Antibody Fv variants against a RelE/ParE family toxin

The target is a type II toxin-antitoxin system RelE/ParE family toxin.

Target sequence: MFNLELSPDAFKFLKKSTKEVVSRVMNKIDKLREEPFPSDVKRIVNRKEKIFRVRVGDYRIQYIVDQTKNTIIISQIAKRARAY

Starting Fv, with VH and VL each numbered sequentially: VH: QVQLQQSGPRLVRPSQTLSLTCAISGDSVTTKYVYWSWIRQSPSRGLEWLGRTFYLLRWDDDYAVSVKSRITVNPDTSRNQFTLQLNSVTPEDTALYYCARLPYRLQTISGFFDYWGQGTLVTVSS VL: QSALTQPASVSGSPGQSITISCTGTSSDVGDDSDVSWYQQHPDKAPKVLLYEDSKRPSGVSSRFSGSKSGNTASLTISGLQAEDQADYHCSSEIGSDYIVFGGGTKLTVL

Co-folded model of the target and the binder:
């Protein structure tokens, strides 16, 4: 099971969220700690870091997996823009 | 097992800077998901949260709107402590000042002040 | 950043139950807030009694209970004892930017 680290931005997002959103997002994060590469994961490739993304309803979770420290680092949580 | 020991002057003149220190034992000022806070208490205002500092991948801070222009809370990792500086004090800043620890529970993103310093009564007077 | 409103004082006799209210705006004390309660004896720092509206930390008597309805949180002390004579403070956390306290309630045990 992986250790968990939240960035200040991710932590502050959760603190401003409703209890329903916190519960849903934190439950998804707990599943990532057991299996960091679920079938719904997407990889966001950039030149500096391998960033992964999963969804929870209207929200997305971006994270990094540090296997040497057995740690998942949640870098951002955001609400998806509505489609229009 | 966590102890917060406060130090600092008890008398400060108007317009000067109030400075207090909170030394931590049994924990680290860099412990993740732990906020290091300053709270003051007066008969006219009760308990008043002033601000906090914390370390989550980087140092960050939050301050109460009422004091945001005058307050700084600084960590000191080498001494395992954190400080309060409140600039341009007036007699309305006379209060009993506490430092306090707030660890957050990650599943609910919630917490409470579990350890408090002993309190420092600061009088702002000529 | 509104203050939370508490009664300035309440009193009760040993064995009775008393309730202390803590009222704010819906953003301060609504469904998504977490209210905590602190007991403070003279010349001592506050000590937590309840967090997340109604949860008790280890070592806190079951005589202390909490509830929240609408914009009001309540602390109830049953089986009132002389040692319950103290000041009681509610708090609510609002976003990542600040924490707000009530004005405090002095409980007198007659």
């Amino acid at each position: 099971m992986f250790n968990l680290e939240l960035s200040p931005d991710a932590f502050k997002f959760l603190k401003k969220s409703t209890k329903e959103v916190v519960s849903r997002v934190m439950n998804k994060i707990d599943k990532l700690r057991e299996e960091p590469f679920p079938s719904d994961v997407k990889r966001i490739v950039n030149r500096k870091e391998k960033i992964f993304r999963v969804r929870v309803g209207d929200y997305r979770i971006q994270y990094i997996v540090d296997q040497t420290k057995n740690t998942i680092i949640i870098s951002q949580i955001a609400k998806r823009a509505r489609a229009y | 097992q966590v102890q917060l020991q406060q130090s600092g002057p008890r008398l400060v003149r108007p317009s000067q800077t109030l400075s207090l220190t909170c030394a931590i034992s049994g924990d680290s000022v860099t412990t993740k998901y732990v906020y290091w806070s300053w709270i003051r208490q007066s008969p006219s205002r009760g308990l008043e949260w002033l601000g906090r500092t914390f370390y989550l991948l980087r140092w960050d801070d939050d301050y109460a709107v009422s004091v945001k222009s005058r307050i700084t809370v600084n960590p000191d990792t080498s001494r395992n402590q954190f400080t309060l500086q409140l600039n341009s004090v007036t007699p309305e800043d006379t209060a009993l000042y506490y430092c306090a620890r707030l660890p957050y529970r990650l599943q609910t993103i919630s917490g409470f002040f579990d350890y408090w310093g002993q309190g420092t009564l600061v009088t702002v007077s000529s | 950043q509104s203050a939370l409103t508490q009664p300035a004082s309440v009193s009760g006799s040993p064995g009775q139950s008393i309730t202390i209210s803590c009222t704010g705006t819906s953003s301060d004390v609504g469904d998504d807030s977490d209210v905590s309660w602190y007991q403070q004896h003279p010349d001592k720092a506050p000590k937590v009694l309840l967090y997340e509206d109604s949860k008790r930390p280890s070592g806190v008597s079951s005589r202390f209970s909490g509830s929240k309805s609408g914009n009001t949180a309540s602390l109830t002390i049953s089986g009132l004892q002389a040692e319950d004579q103290a000041d009681y403070h509610c708090s609510s956390e609002i976003g990542s930017d600040y924490i707000v306290f009530g004005g405090g309630t002095k409980l007198t045990v007659l």

All structures and binding changes are a model's predictions, not measurements.

1. The first candidate combines VH L57S and VH I109F. VH Leu57 lies against target Ser7, and VH Ile109 against target Phe11, Leu14 and Lys15. The pair is predicted to be neutral and is not kept. VH Phe109 holds the same partners and adds target Leu6, while VH Ser57 only grazes target Pro8. The nonpolar patch seems to accommodate a larger side chain, although opposing effects could be cancelling.

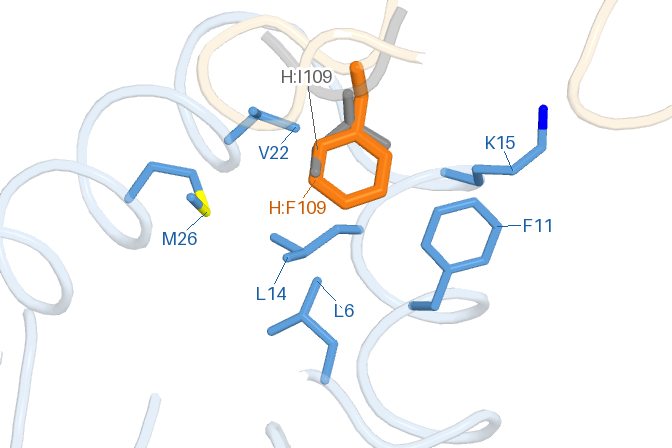
VH I109F, with the old side chain in gray, the new one in orange, and target Leu6, Phe11, Leu14, Lys15, Val22 and Met26 in blue. Only one of the repeated predictions is pictured each time, with dashes for its possible hydrogen bonds; the description keeps to bonds found in a majority of the models.

2. VH Q107L and VL D97L replace polar residues with marginal contacts: VH Gln107 brushes target Val22 and Met26, and VL Asp97 brushes target Lys16. The candidate ranks far worse than the starting design. Its complex cannot be modelled reliably, and the faint original contacts neither explain the loss nor single out a mutation.

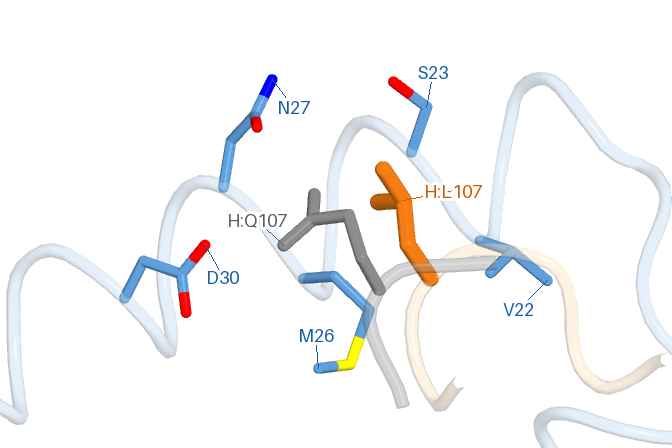
VH Q107L beside target Val22, Ser23, Met26, Asn27 and Asp30.

3. VL D53G removes a CDR-L2 carboxylate that forms a salt bridge with target Lys19. Predicted binding is essentially unchanged, so the starting design stays. The glycine has no stable contact, and VL Ser33 and Asp34 also lose their bonds to target Lys19. These polar links may be worth little, or gains elsewhere, such as VH Leu106 meeting target Leu6, may compensate.

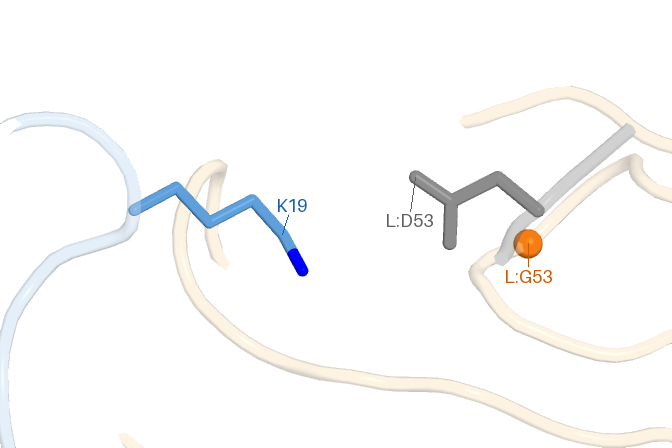
VL D53G beside target Lys19.

4. VH Y33R and VH Y104E exchange aromatic rings for charges. VH Tyr33 contacts target Glu5, Leu6 and Phe11 and hydrogen-bonds to the target backbone at Leu4 and Leu6. VH Tyr104 rests on target Phe11 and Lys15, hydrogen-bonding to the latter. This is a far poorer predicted binder, with no dependable placement. Charges probably suit the surroundings of target Phe11 badly, though the mutations' effects cannot be separated.

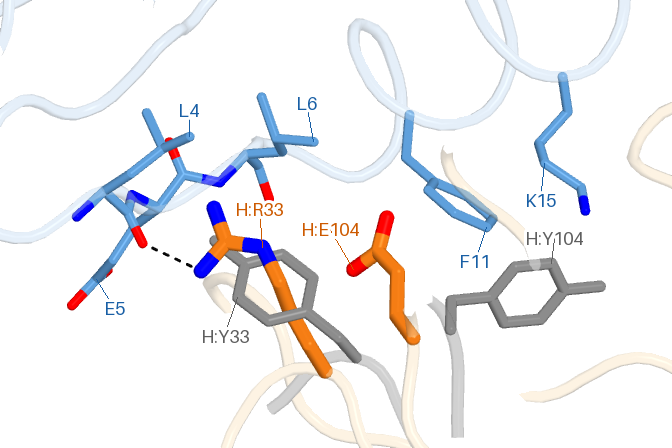
VH Y33R and VH Y104E with target Leu4, Glu5, Leu6, Phe11 and Lys15.

5. VL S96G trims a CDR-L3 serine that sits against target Lys12 and Lys15. The mutation is predicted to be beneficial and gives the best design so far. The backbone hydrogen bond to target Lys15 moves from VL Gly95 to Gly96, and VH Tyr35 replaces Tyr104 in bonding to that lysine. VL Asp97 gains a salt bridge with target Lys16. Glycine's flexibility may help the loop settle against this helix.

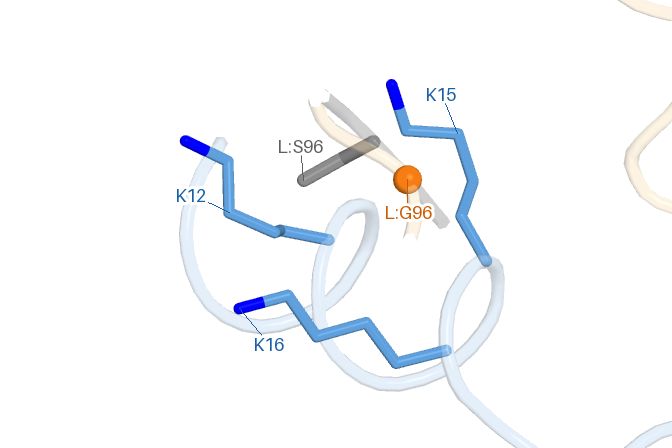
VL S96G with target Lys12, Lys15 and Lys16.

6. VH I109D puts aspartate in CDR-H3, where isoleucine now touches target Phe11, Leu14, Lys15 and Val22. The candidate ranks far worse and is dropped. No reliable binding geometry emerges. Despite the nearby lysine, the patch is mostly nonpolar, and stripping water from a carboxylate to bury it there is probably costly.

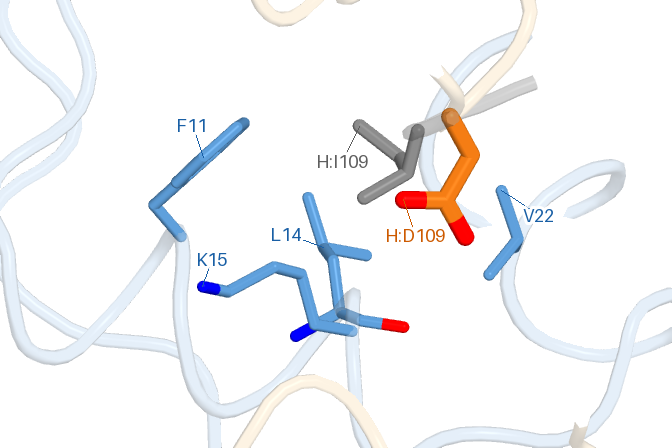
VH I109D overlaid on the earlier design's pose, with target Phe11, Leu14, Lys15 and Val22.

7. VH Y104N substitutes a small amide for the ring lying on target Phe11 and Lys15. It is predicted to be strongly deleterious, and the arrangement of the complex becomes uncertain. Asparagine is probably too short and polar to cover the target's phenyl ring and the hydrocarbon stem of its lysine.

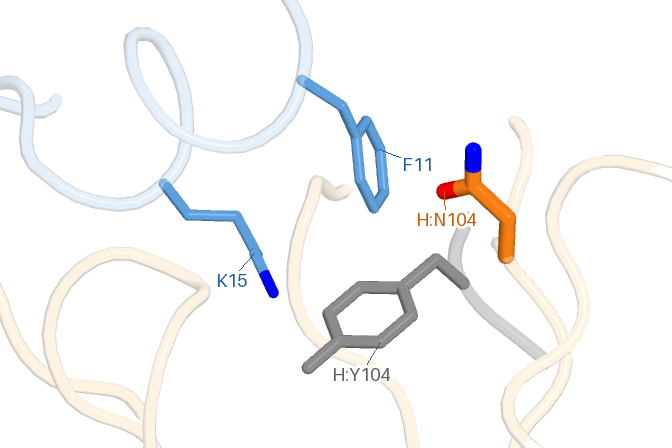
VH Y104N overlaid on the earlier design's pose, with target Phe11 and Lys15.

8. VH L106H changes a leucine in loose contact with target Leu4, Leu6, Phe11 and Met26. The result is a poorer predicted binder. The Fv shifts, VH His106 makes a backbone hydrogen bond to target Gln76, and VH Tyr35 and VL Gly96 lose their bonds to target Lys15. A polar ring may fit this hydrophobic surface poorly enough to displace the binder.

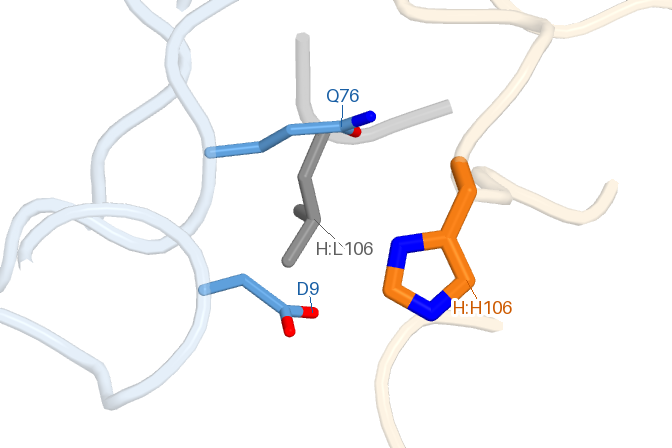
VH L106H with target Asp9 and Gln76, the old binder overlaid on the new pose.

9. VH R58G removes a CDR-H2 side chain that touches target Pro8 and forms a salt bridge with target Asp9. The ranking hardly moves, and the mutation is not retained. Glycine makes no lasting contact, while VH Leu106 settles onto target Phe11. The salt bridge appears dispensable, perhaps because water competes for both charges.

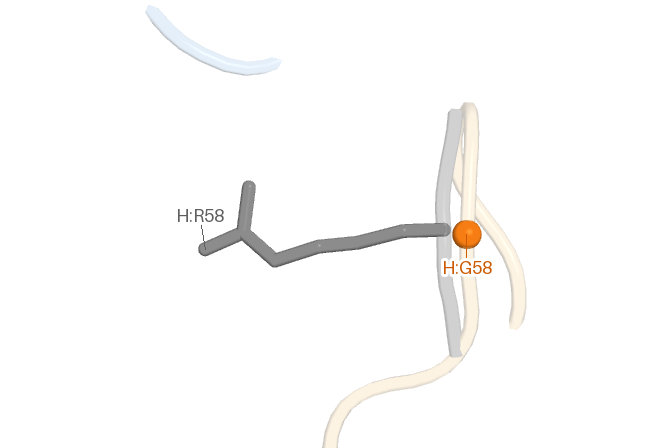
VH R58G, the old binder overlaid on the new pose, with no target residue near enough to draw.

10. VL S33R lengthens a CDR-L1 residue whose backbone hydrogen-bonds to target Lys19. The candidate ranks better, and the mutation is carried forward with VL S96G. The arginine hydrogen-bonds to the target backbone at Lys15 and Ser17, although VL Asp97 loses its salt bridge. A long, positive side chain plausibly suits the carbonyls left exposed where a target helix ends.

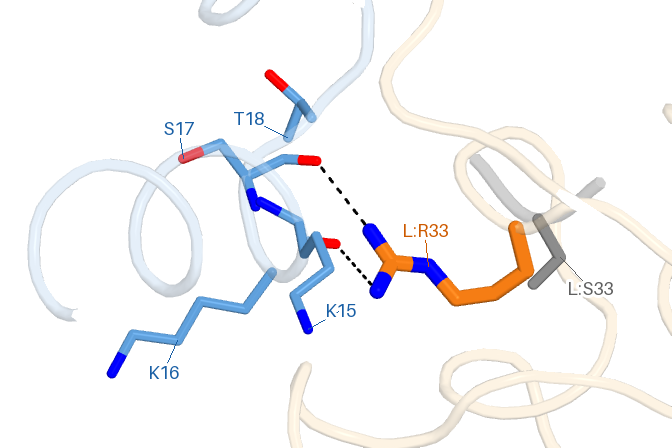
VL S33R with target Lys15, Lys16, Ser17 and Thr18.

11. VH Y104W enlarges the aromatic side chain that meets target Phe11 and Lys15. This candidate ranks far below the best design so far and cannot be placed on the target with confidence. Since asparagine also fares badly, the site seems to require tyrosine's particular size and shape, with aromatic character alone being insufficient.

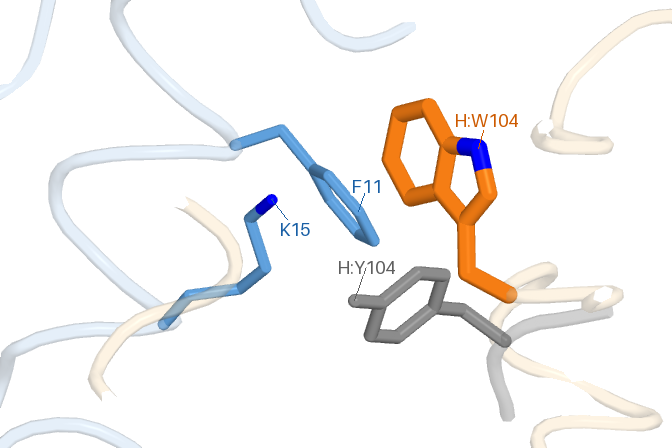
VH Y104W overlaid on the earlier design's pose, with target Phe11 and Lys15.

12. VH R52K and VH F54R both alter CDR-H2. VH Arg52 sits near the like charge of target Lys15, and VH Phe54 skims target Pro8. Together they are predicted to be highly deleterious, leaving no trustworthy model of the complex. Extra positive charge facing a lysine-rich helix may be responsible, but neither mutation is tested alone.

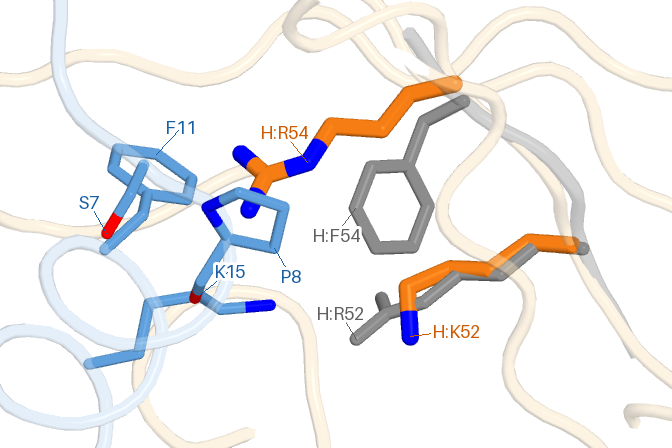
VH R52K and VH F54R overlaid on the earlier design's pose, with target Ser7, Pro8, Phe11 and Lys15.

13. VH Y33I replaces the CDR-H1 tyrosine that lies against target Leu6 and Phe11 and hydrogen-bonds to the target backbone at Leu4 and Leu6. It ranks worse. Isoleucine keeps only the contact with target Phe11, and VL Arg33 loses its bond to target Ser17. Hydrophobic bulk apparently cannot replace a ring whose hydroxyl reaches the target strand.

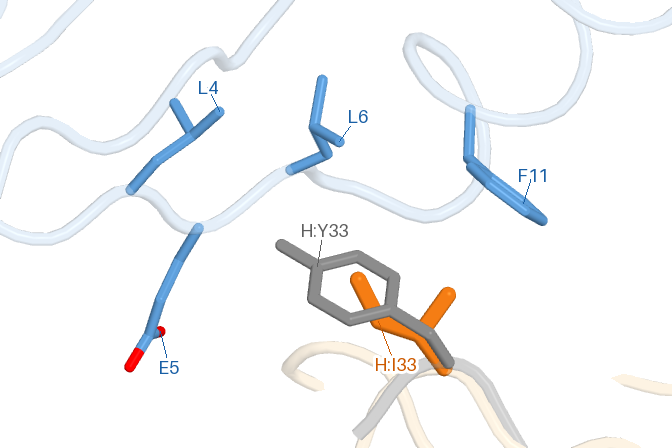
VH Y33I with target Leu4, Glu5, Leu6 and Phe11.

14. VL G96H adds a side chain where the glycine backbone hydrogen-bonds to target Lys15. The mutation is predicted to be deleterious. Histidine bonds to target Lys16 instead, and the link from VL Arg33 to target Ser17 disappears. The bulky ring probably keeps the loop's backbone from approaching target Lys15.

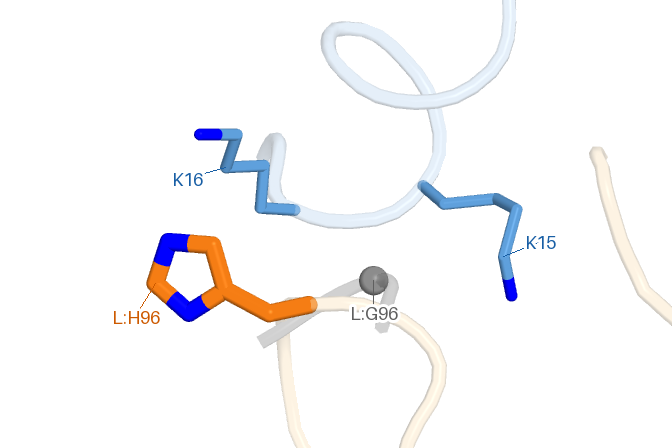
VL G96H with target Lys15 and Lys16.

15. VH L57Y is paired with VH R58L. VH Leu57 contacts target Glu5 and Ser7, while VH Arg58 touches target Pro8 and pairs with target Asp9. The predicted effect is neutral, and neither is kept. VH Tyr57 hydrogen-bonds to target Glu5 and rests on target Pro8, whereas VH Leu58 finds no steady partner. Consistent with earlier candidates, both positions appear permissive.

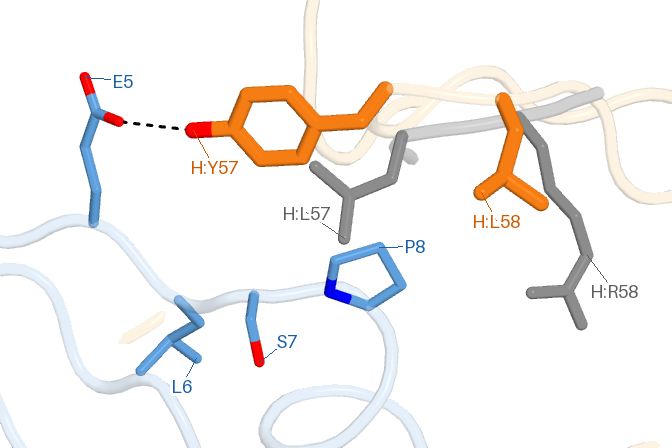
VH L57Y and VH R58L with target Glu5, Leu6, Ser7 and Pro8, the old binder overlaid on the new pose.

16. VL D34Y exchanges an aspartate salt-bridged to target Lys19 for tyrosine. The candidate is a better predicted binder and becomes the best design so far. The ring lies against target Lys19, which gains a salt bridge with VL Asp53 and a hydrogen bond with the VL Asp31 backbone. Covering the lysine's stem while a neighbour meets its charge is a likely advantage.

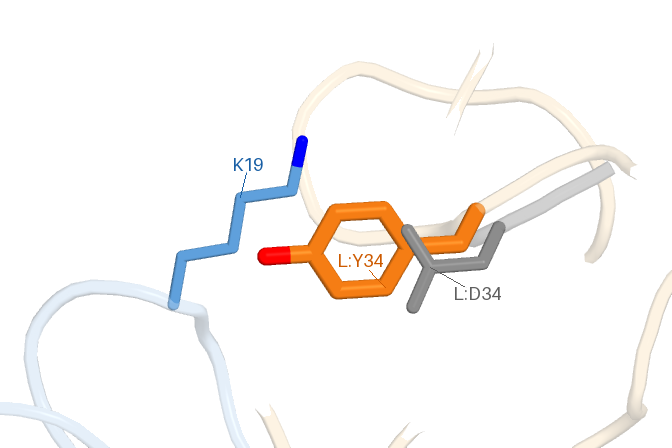
VL D34Y beside target Lys19.

17. VL G96S restores the starting serine where the glycine backbone bonds to target Lys15. The reversal is predicted to be neutral, so glycine stays. Serine now preserves that bond while touching target Lys12 and Lys15. Glycine's earlier advantage therefore seems to depend on context, and the backbone interaction may matter more than which small residue supplies it.

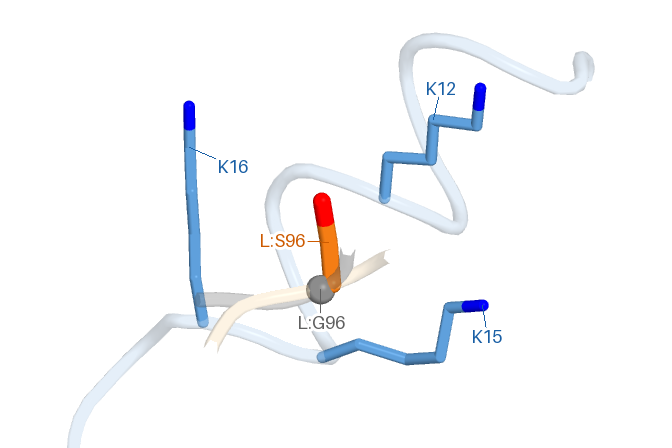
VL G96S with target Lys12, Lys15 and Lys16.

18. VH F54L and VH D60H change residues that, at this stage, only graze target Pro8. The candidate ranks better, and both mutations are kept. VH Leu54 contacts target Phe11, while VH His60 and Leu57 close against target Pro8, the latter leaving target Glu5 and Ser7. Snugger packing on this helix may explain the gain, which cannot be assigned to either mutation alone.

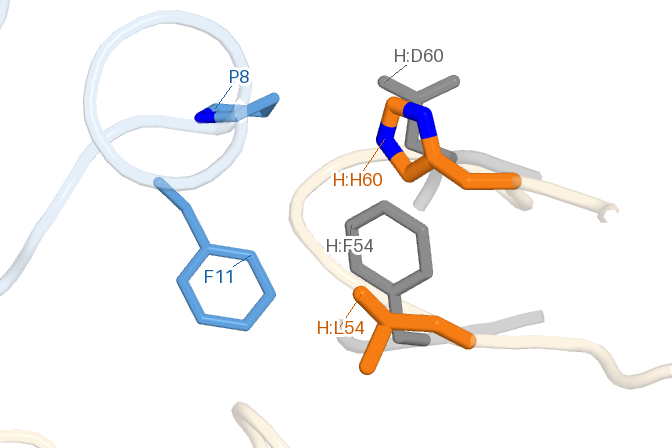
VH F54L and VH D60H with target Pro8 and Phe11.

Candidate 18 is the best design overall, carrying VH F54L and D60H with VL S33R, D34Y and S96G. It ranks far better than the starting design, and its interface is predicted with confidence.

Final sequences: VH: QVQLQQSGPRLVRPSQTLSLTCAISGDSVTTKYVYWSWIRQSPSRGLEWLGRTLYLLRWHDDYAVSVKSRITVNPDTSRNQFTLQLNSVTPEDTALYYCARLPYRLQTISGFFDYWGQGTLVTVSS VL: QSALTQPASVSGSPGQSITISCTGTSSDVGDDRYVSWYQQHPDKAPKVLLYEDSKRPSGVSSRFSGSKSGNTASLTISGLQAEDQADYHCSSEIGGDYIVFGGGTKLTVL

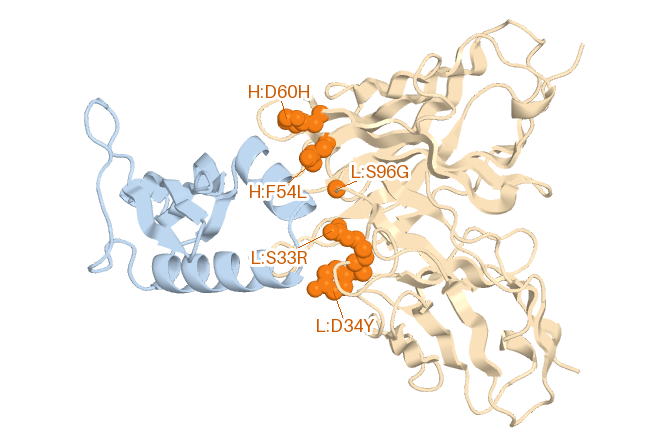
The whole final complex, with the target in pale blue, the binder in pale orange and side chains that differ from the start as orange spheres.

Against this target, the predictions favor nonpolar, well-fitted cover for the helical surface formed by target Pro8, Phe11, Leu14, Val22 and the stem of Lys15. VH position 104 prefers tyrosine to both asparagine and tryptophan. VH 109 needs a hydrophobic residue, isoleucine or possibly phenylalanine, and VH 106 does better with leucine than histidine. VH 33 prefers tyrosine, which joins packing on target Phe11 to a hydrogen bond with the backbone of target Leu6. VH Leu54 and His60 are favored as a pair. VH Tyr35 and Leu56 also cover this surface, though neither is varied.

In VL, the predictions favor a small residue at 96 whose backbone can reach target Lys15, and tyrosine at 34 against target Lys19, with VL Asp53 nearby to meet the charge. Arginine is favored at VL 33, although in the final model it shows only a backbone hydrogen bond to target Lys19. Elsewhere, VH 57 and 58 leave room for variation. The changes to avoid are new charges or small polar side chains in the core around target Phe11, a resized side chain at VH 104, bulk at VL 96, and the combination of leucines at VH 107 and VL 97.